# Side-chain replacements in a minibinder against a YfbM family protein

The target is a YfbM family protein from Paenibacillus.

Target sequence: MGMIGQYVAMPNEFIVKLAEGSLLLNDVDLQKYEELDIDKSWEGIHFWLTEELNDGEPPQGYVVPLRDEQYLDFGSFGAFYLFVEQVKEAAVYLEGVTEDELKERYDFQTMVEEQIYPLVEGDEQQEFYDYLKVNLDEIGRFYAKSVAEGKGIVFYIF

Starting binder sequence: NLASDPDYPFYQARFLVRKFKKNPRSKEIEKQVREALPKVEDEDIRGYTQRLFNDIVRKLAAQ

This is the structural model for those sequences.
């Protein structure tokens, strides 16, 4: 069984309630909301953009949200929320970053040394880059749409 | 009770790692993390949680 990362977009007012504790994520019908599944790419993307295993300097640290201060008790792994303004900061970053900049910061050898999930023996540097890049582009589109609709997000691993 | 939940060892391990991050000089919390991690049955979840813990220890040692 793998660790699959999933985003769900919600009206920002629901994100505020989750953050305040007046709404429990376990009580939300997640099937009602738009979702994005980024497969196993979440740790690779997070490390690629922040060089950290969790948290990370904003706005890069908002792209795959693993922020201790925005944690929700949910499922086996927990969940992480972002307000729409944080989603917007990440969306702006993703619109502005060039592929040359992304290639320059990509450090496959370090990812192997750090045992970044889901790297296994035999994975090839360019294939892993392409895998991460396809999912990163989907995050950018998802975030842009979410911002346009006034939505924050919840990210969780299942 | 939480102890009968098949995910309980992971809840405990991840919670303890977060607690340890807030107080990384605590030998008590460090010991609790080291005891909880091997009980996490899922290899992928255990591995990620272990790397989070090791990163905290590594950064403390570099100070």
């Amino acid at each position: 069984m793998g660790m699959i990362g999933q985003y769900v977009a919600m009206p920002n007012e629901f994100i505020v309630k989750l953050a305040e504790g007046s709404l429990l994520l376990n009580d939300v019908d997640l099937q009602k909301y738009e979702e994005l599944d980024i497969d196993k790419s979440w740790e690779g993307i997070h490390f690629w953009l922040t060089e950290e295993l969790n948290d990370g300097e904003p706005p890069q640290g908002y792209v795959v949200p693993l922020r201790d201060e925005q944690y929700l008790d949910f499922g086996s792994f927990g969940a992480f929320y972002l307000f729409v303004e944080q989603v917007k900061e990440a969306a702006v970053y993703l619109e502005g970053v060039t592929e040359d900049e992304l290639k320059e910061r990509y450090d496959f050898q370090t990812m192997v040394e750090e045992q970044i999930y889901p790297l296994v023996e035999g994975d090839e540097q360019q294939e892993f880059y392409d895998y991460l890049k396809v999912n990163l582009d989907e995050i950018g589109r998802f975030y842009a749409k979410s911002v346009a609709e006034g939505k924050g997000i919840v990210f969780y691993i299942f | 009770n939480l102890a009968s939940d098949p995910d309980y060892p992971f809840y405990q391990a991840r919670f303890l790692v977060r607690k340890f991050k807030k107080n990384p000089r605590s030998k008590e919390i460090e010991k609790q993390v080291r005891e909880a991690l091997p009980k996490v049955e899922d290899e992928d979840i255990r591995g990620y949680t272990q790397r989070l813990f090791n990163d905290i220890v590594r950064k403390l040692a570099a100070q």

All structures and binding effects described here are computed, and none has been measured.

## Step 1: Y48V

Binder Y48, in helix 3, lies against target W42 and E43 and hydrogen bonds to the backbone of target L53. With valine in its place, the design ranks lower, and the starting design remains the parent sequence. The variant has no reliable pose, so its contacts are unknown. Valine is probably too short to cover the surface that the tyrosine ring spans.

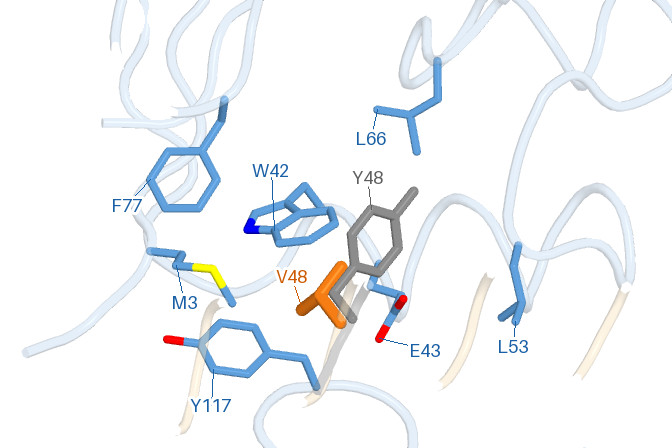
Y48V, with the old side chain in gray, the new one in orange, and target residues including W42, E43 and L53 in blue. The close-ups each come from a single predicted structure, whose polar contacts are dashed; the text goes by what most predictions agree on, which may be fewer bonds.

## Step 2: R51G

One turn further along helix 3, binder R51 forms a salt bridge with target E43 and rests on target Q115, hydrogen bonding to its backbone. Glycine here is predicted to weaken binding and is not kept. The binder can no longer be placed with confidence. Glycine cannot supply any of those side-chain interactions, and its flexibility may also loosen the helix.

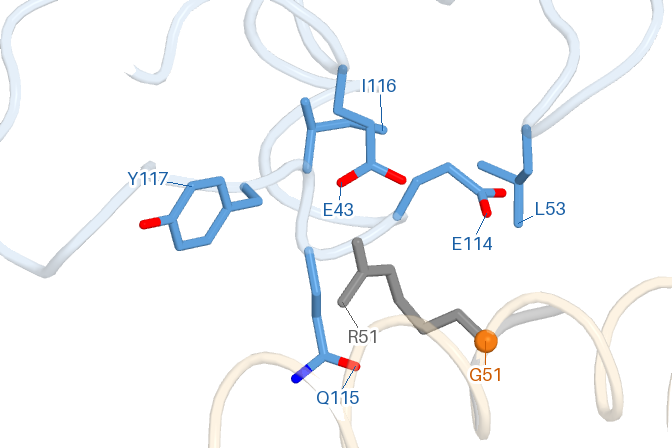
R51G, overlaid on the parent pose near target E43, E114 and Q115.

## Step 3: K21Y

Binder K21, in helix 1, hydrogen bonds to target N54 and pairs with the acidic target residues D55 and D68. The tyrosine variant ranks about the same, so the parent sequence keeps lysine.

Y21 hydrogen bonds to target D55 and touches D68. Other contacts shift too: binder R18 gains a salt bridge to target D68, while binder L52 leaves target N54. These gains and losses may roughly cancel.

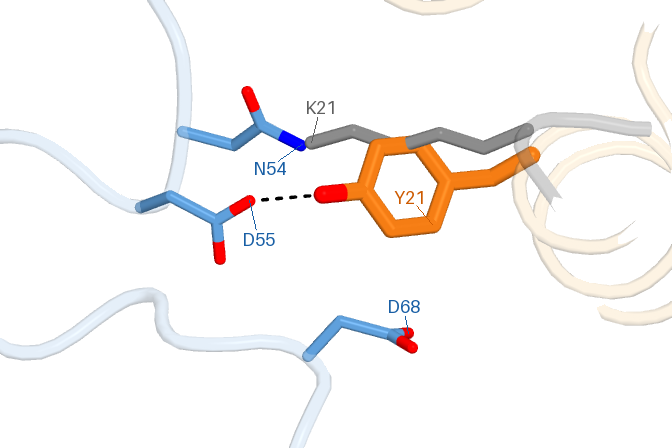
K21Y beside target N54, D55 and D68.

## Step 4: F15Q

Binder F15 sits in helix 1 and makes no consistent contact with the target. When it becomes glutamine, predicted affinity is much higher, and this variant becomes the parent sequence.

Q15 hydrogen bonds to target Y71, so an idle position now has a polar partner, which likely contributes to the gain. Binder Y11 also settles against target D73. Binder Y48 meets target M3 and gives up its hydrogen bond to the target L53 backbone, suggesting that this bond is dispensable.

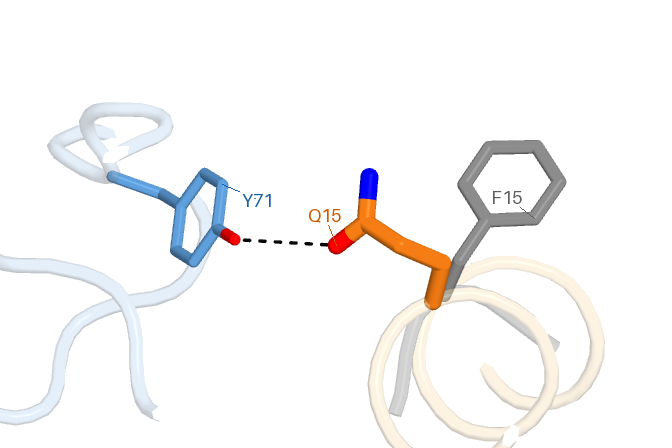
F15Q beside target Y71.

## Step 5: Y11R and R51H

Binder Y11, in helix 1, lies against target D73 and hydrogen bonds to it, while binder R51 engages target E43 and Q115. With both replaced, the design ranks far lower, and neither replacement is kept.

No dependable pose emerges. Histidine is shorter than arginine and usually uncharged, so it probably pairs poorly with target E43, and arginine at binder position 11 lacks the aromatic ring. This step cannot separate their effects.

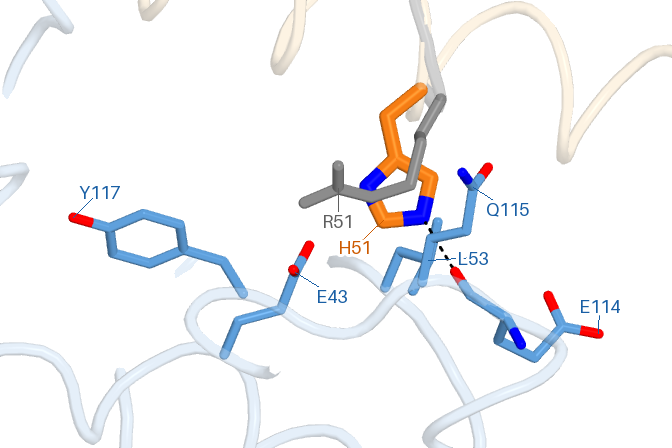
R51H near target E43, E114 and Q115.

## Step 6: F10G and D55S

Binder F10, in helix 1, covers target S76 and F77. Binder D55, in helix 3, touches target L53 and sits near the like charge of target E52. The modelled interface deteriorates with these replacements, leaving the parent sequence unchanged.

Binder S55 still touches target L53, but G10 has no lasting contact. Binder R18 also loses a hydrogen bond to the target D68 backbone, and binder I45 leaves target M3. Lost packing may outweigh any relief of charge repulsion, though neither replacement is tested alone.

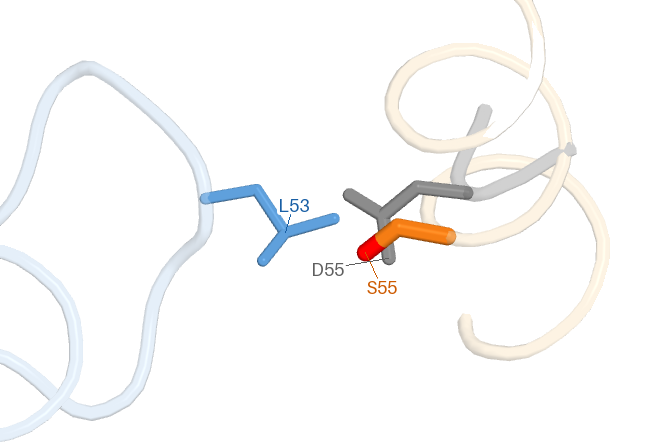
Binder D55S beside target L53.

## Step 7: I45P

In helix 3, binder I45 nestles against target M3 and F77. Proline is predicted to weaken binding greatly and is discarded. The variant's placement is too uncertain to assign contacts. Proline lacks the backbone NH used in helical hydrogen bonding, so it may distort the helix that presents binder Y48 and R51.

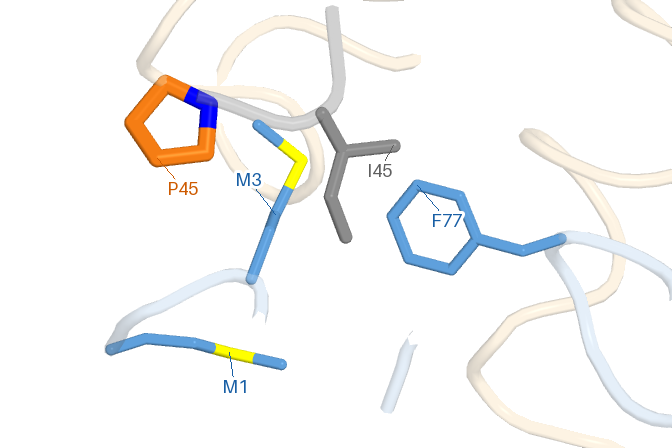
I45P, overlaid on the parent pose near target M1, M3 and F77.

## Step 8: F10R

This replacement puts arginine where binder F10 meets target S76 and F77. Predicted affinity is lower, so phenylalanine stays. R10 still reaches target S76 but loses F77, which suggests that a nonpolar side chain suits that aromatic neighbour better than a flexible, charged one.

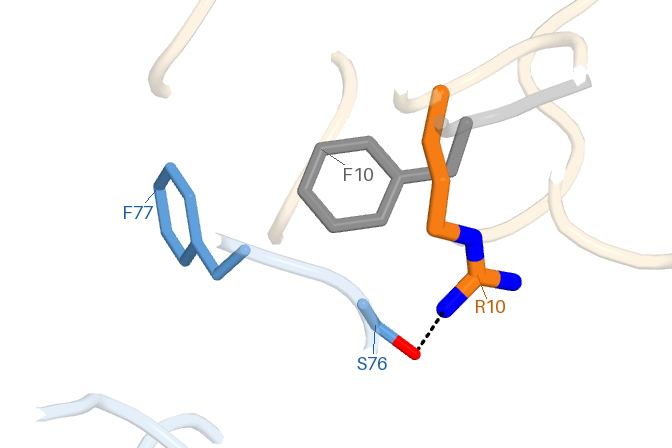
F10R beside target S76 and F77.

## Step 9: I45K

Binder I45, which contacts target M3 and F77, now becomes lysine. The design ranks far higher and takes over as the parent sequence, carrying Q15 with it.

K45 retains contact with target M3, plausibly through the hydrocarbon part of its side chain, although binder Y48 loses that contact. Binder D7 gains a hydrogen bond to target S76, and both D7 and binder Y11 now press against that serine. The lysine shows no salt bridge, and its own contacts do not explain so large a gain. A subtle reseating of the binder is one possibility.

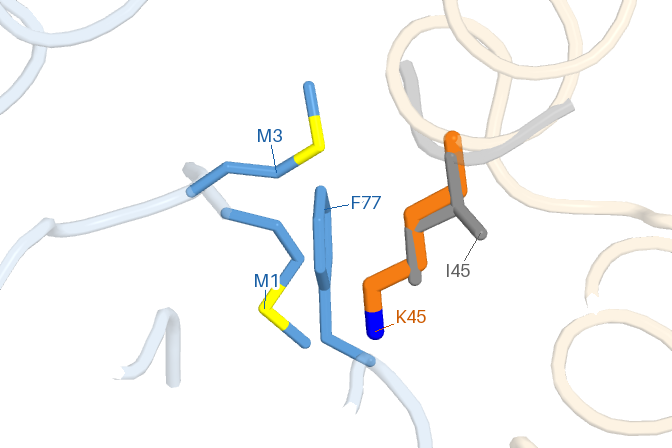
I45K near target M1, M3 and F77.

## Step 10: Q15M

The amide of binder Q15 hydrogen bonds to target Y71. With methionine instead, the modelled interface deteriorates, and glutamine is retained. M15 touches target Y71 without the hydrogen bond, and binder Y11 loses its packing against target D73. Since methionine and glutamine are similar in size, the polar group appears to matter more than simply filling the space.

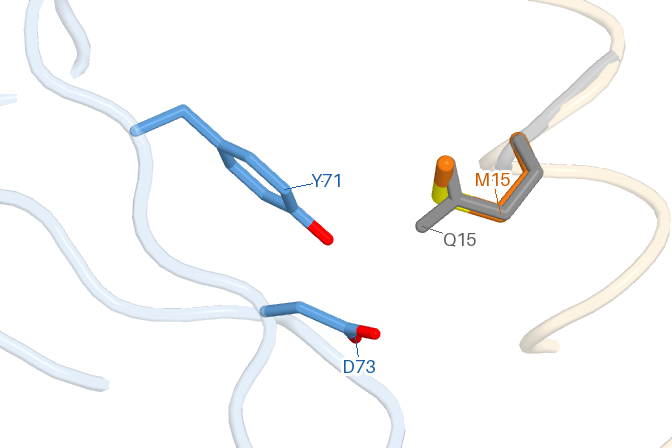
Q15M near target Y71 and D73.

## Step 11: R18K

Binder R18, in helix 1, leans on target Y71, and lysine preserves its positive charge. The variant ranks lower and is set aside. K18 also contacts target Y71, so the contacts offer no clear explanation. Arginine's flat guanidinium group may fit against the ring better than lysine's amine.

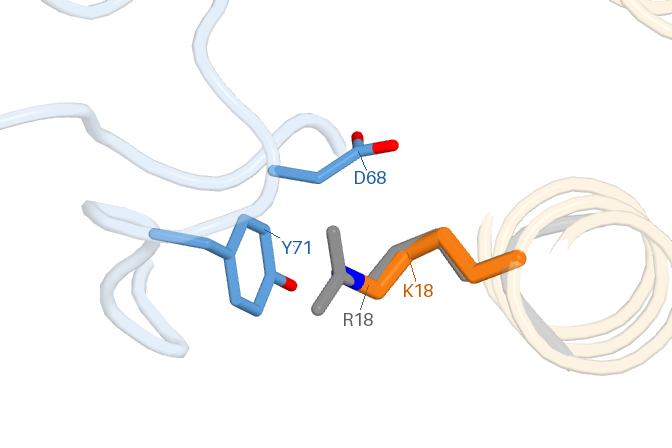
R18K near target D68 and Y71.

## Step 12: Q15R

Arginine replaces binder Q15, the hydrogen-bonding partner of target Y71. This is predicted to weaken binding, and the parent sequence stands. R15 finds no stable contact on the target, while binder R18 picks up a hydrogen bond to Y71. That substitute apparently does not compensate, and glutamine's length and neutral amide probably fit position 15 better.

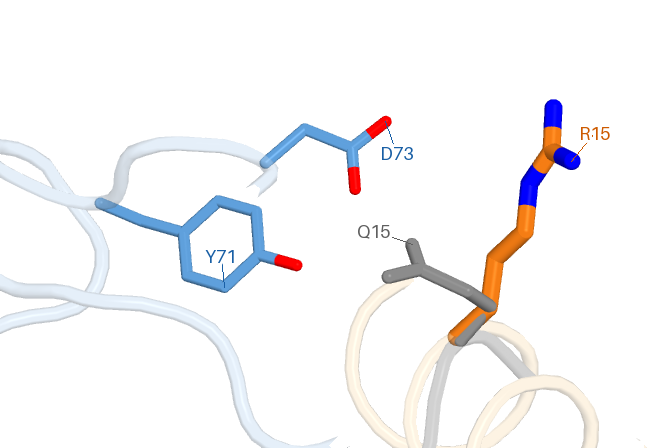
Q15R near target Y71 and D73.

## Step 13: R51F

Phenylalanine takes the place of binder R51, which pairs with target E43 and hydrogen bonds to the target Q115 backbone. Predicted affinity is far lower, so arginine remains. There is no trustworthy pose to inspect. As with glycine, the charge and side-chain hydrogen-bond donors are gone, and bulk alone seems unable to stand in for them.

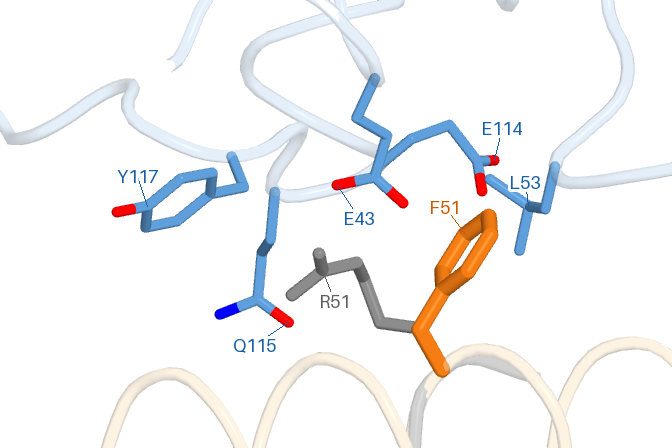
R51F, overlaid on the parent pose near target E43, Q115 and Y117.

## Step 14: Y48E

In the current parent sequence, binder Y48 sits against target W42, E43 and F77. The glutamate variant ranks much lower and is dropped. Its binding geometry is unresolved, but it probably suffers from losing the ring and bringing a negative charge close to target E43. Together with the valine result, this points to a preference for a large aromatic side chain.

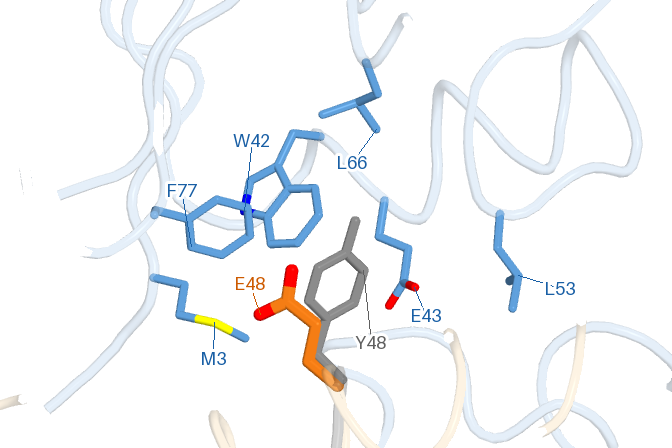
Y48E, overlaid on the parent pose near target W42, E43 and F77.

## Step 15: F10V and R14Y

Both positions lie in helix 1. Binder F10 touches target S76 and F77, and binder R14 lies along target F77 and hydrogen bonds to its backbone. The modelled interface improves, and both replacements enter the parent sequence.

V10 and Y14 preserve those contacts. In the binder's N-terminal loop, A3 now reaches target Y156 and F158, and S4 meets target F74, while binder D7 loses the hydrogen bond and packing it gained with target S76. The wider footprint may explain the improvement, but neither replacement can be credited alone.

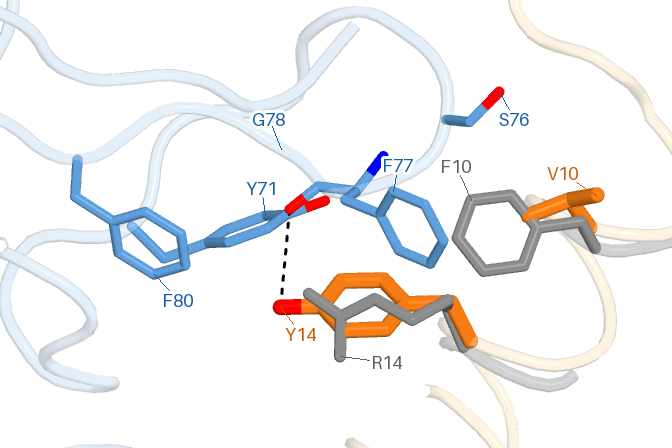
R14Y and F10V near target Y71, S76, F77, G78 and F80.

## Step 16: R18W

Binder R18, still resting on target Y71, is replaced by tryptophan. The design ranks lower, and arginine is kept. W18 touches target D68 as well as Y71, but binder A3 and S4 lose their contacts with target Y156, F158 and F74. The bulky ring may shift the binder enough that a local gain costs packing elsewhere.

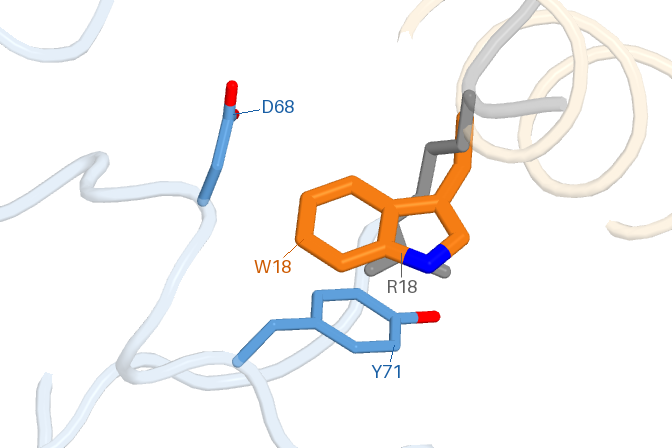
R18W near target D68 and Y71.

## What the predictions favor for this target

The best design overall comes from step 15. It carries F10V, R14Y, F15Q and I45K, ranks far higher than the starting design, and has a confidently predicted interface.

Final binder sequence: NLASDPDYPVYQAYQLVRKFKKNPRSKEIEKQVREALPKVEDEDKRGYTQRLFNDIVRKLAAQ

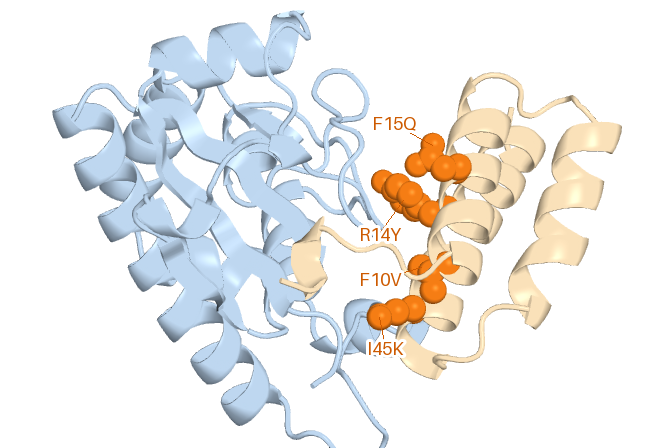
The final complex, with the target in pale blue, the binder in pale orange, and side chains that differ from the start as orange spheres.

On binder helix 3, the predictions favor tyrosine at position 48, where its ring meets target M3, W42, E43 and F77, and arginine at 51, which links target E43 with the Q115 backbone. At binder position 45, lysine is strongly preferred to isoleucine, and in the final model it touches target M3 and F77. Binder R58 and K59 add salt bridges to target E114 and E52, although their importance is untested.

On binder helix 1, the favored residues follow the target loop from Y71 to F77. Glutamine at binder position 15 supplies a hydrogen bond to target Y71 that phenylalanine, methionine and arginine do not. Arginine at 18 outranks both lysine and tryptophan against the same ring. Binder position 10 favors a nonpolar side chain that reaches target F77, with valine doing well alongside tyrosine at 14. Binder Y11 hydrogen bonds to target D73, though its contribution is not isolated, and position 21 accepts either lysine or tyrosine.

The predictions argue against a small or acidic residue at binder position 48, loss of the arginine at 51, proline at 45, and replacements at 10 that give up target F77. They also favor judging the interface as a whole, since extra contact from a bulkier side chain, as at position 18, can come with losses elsewhere.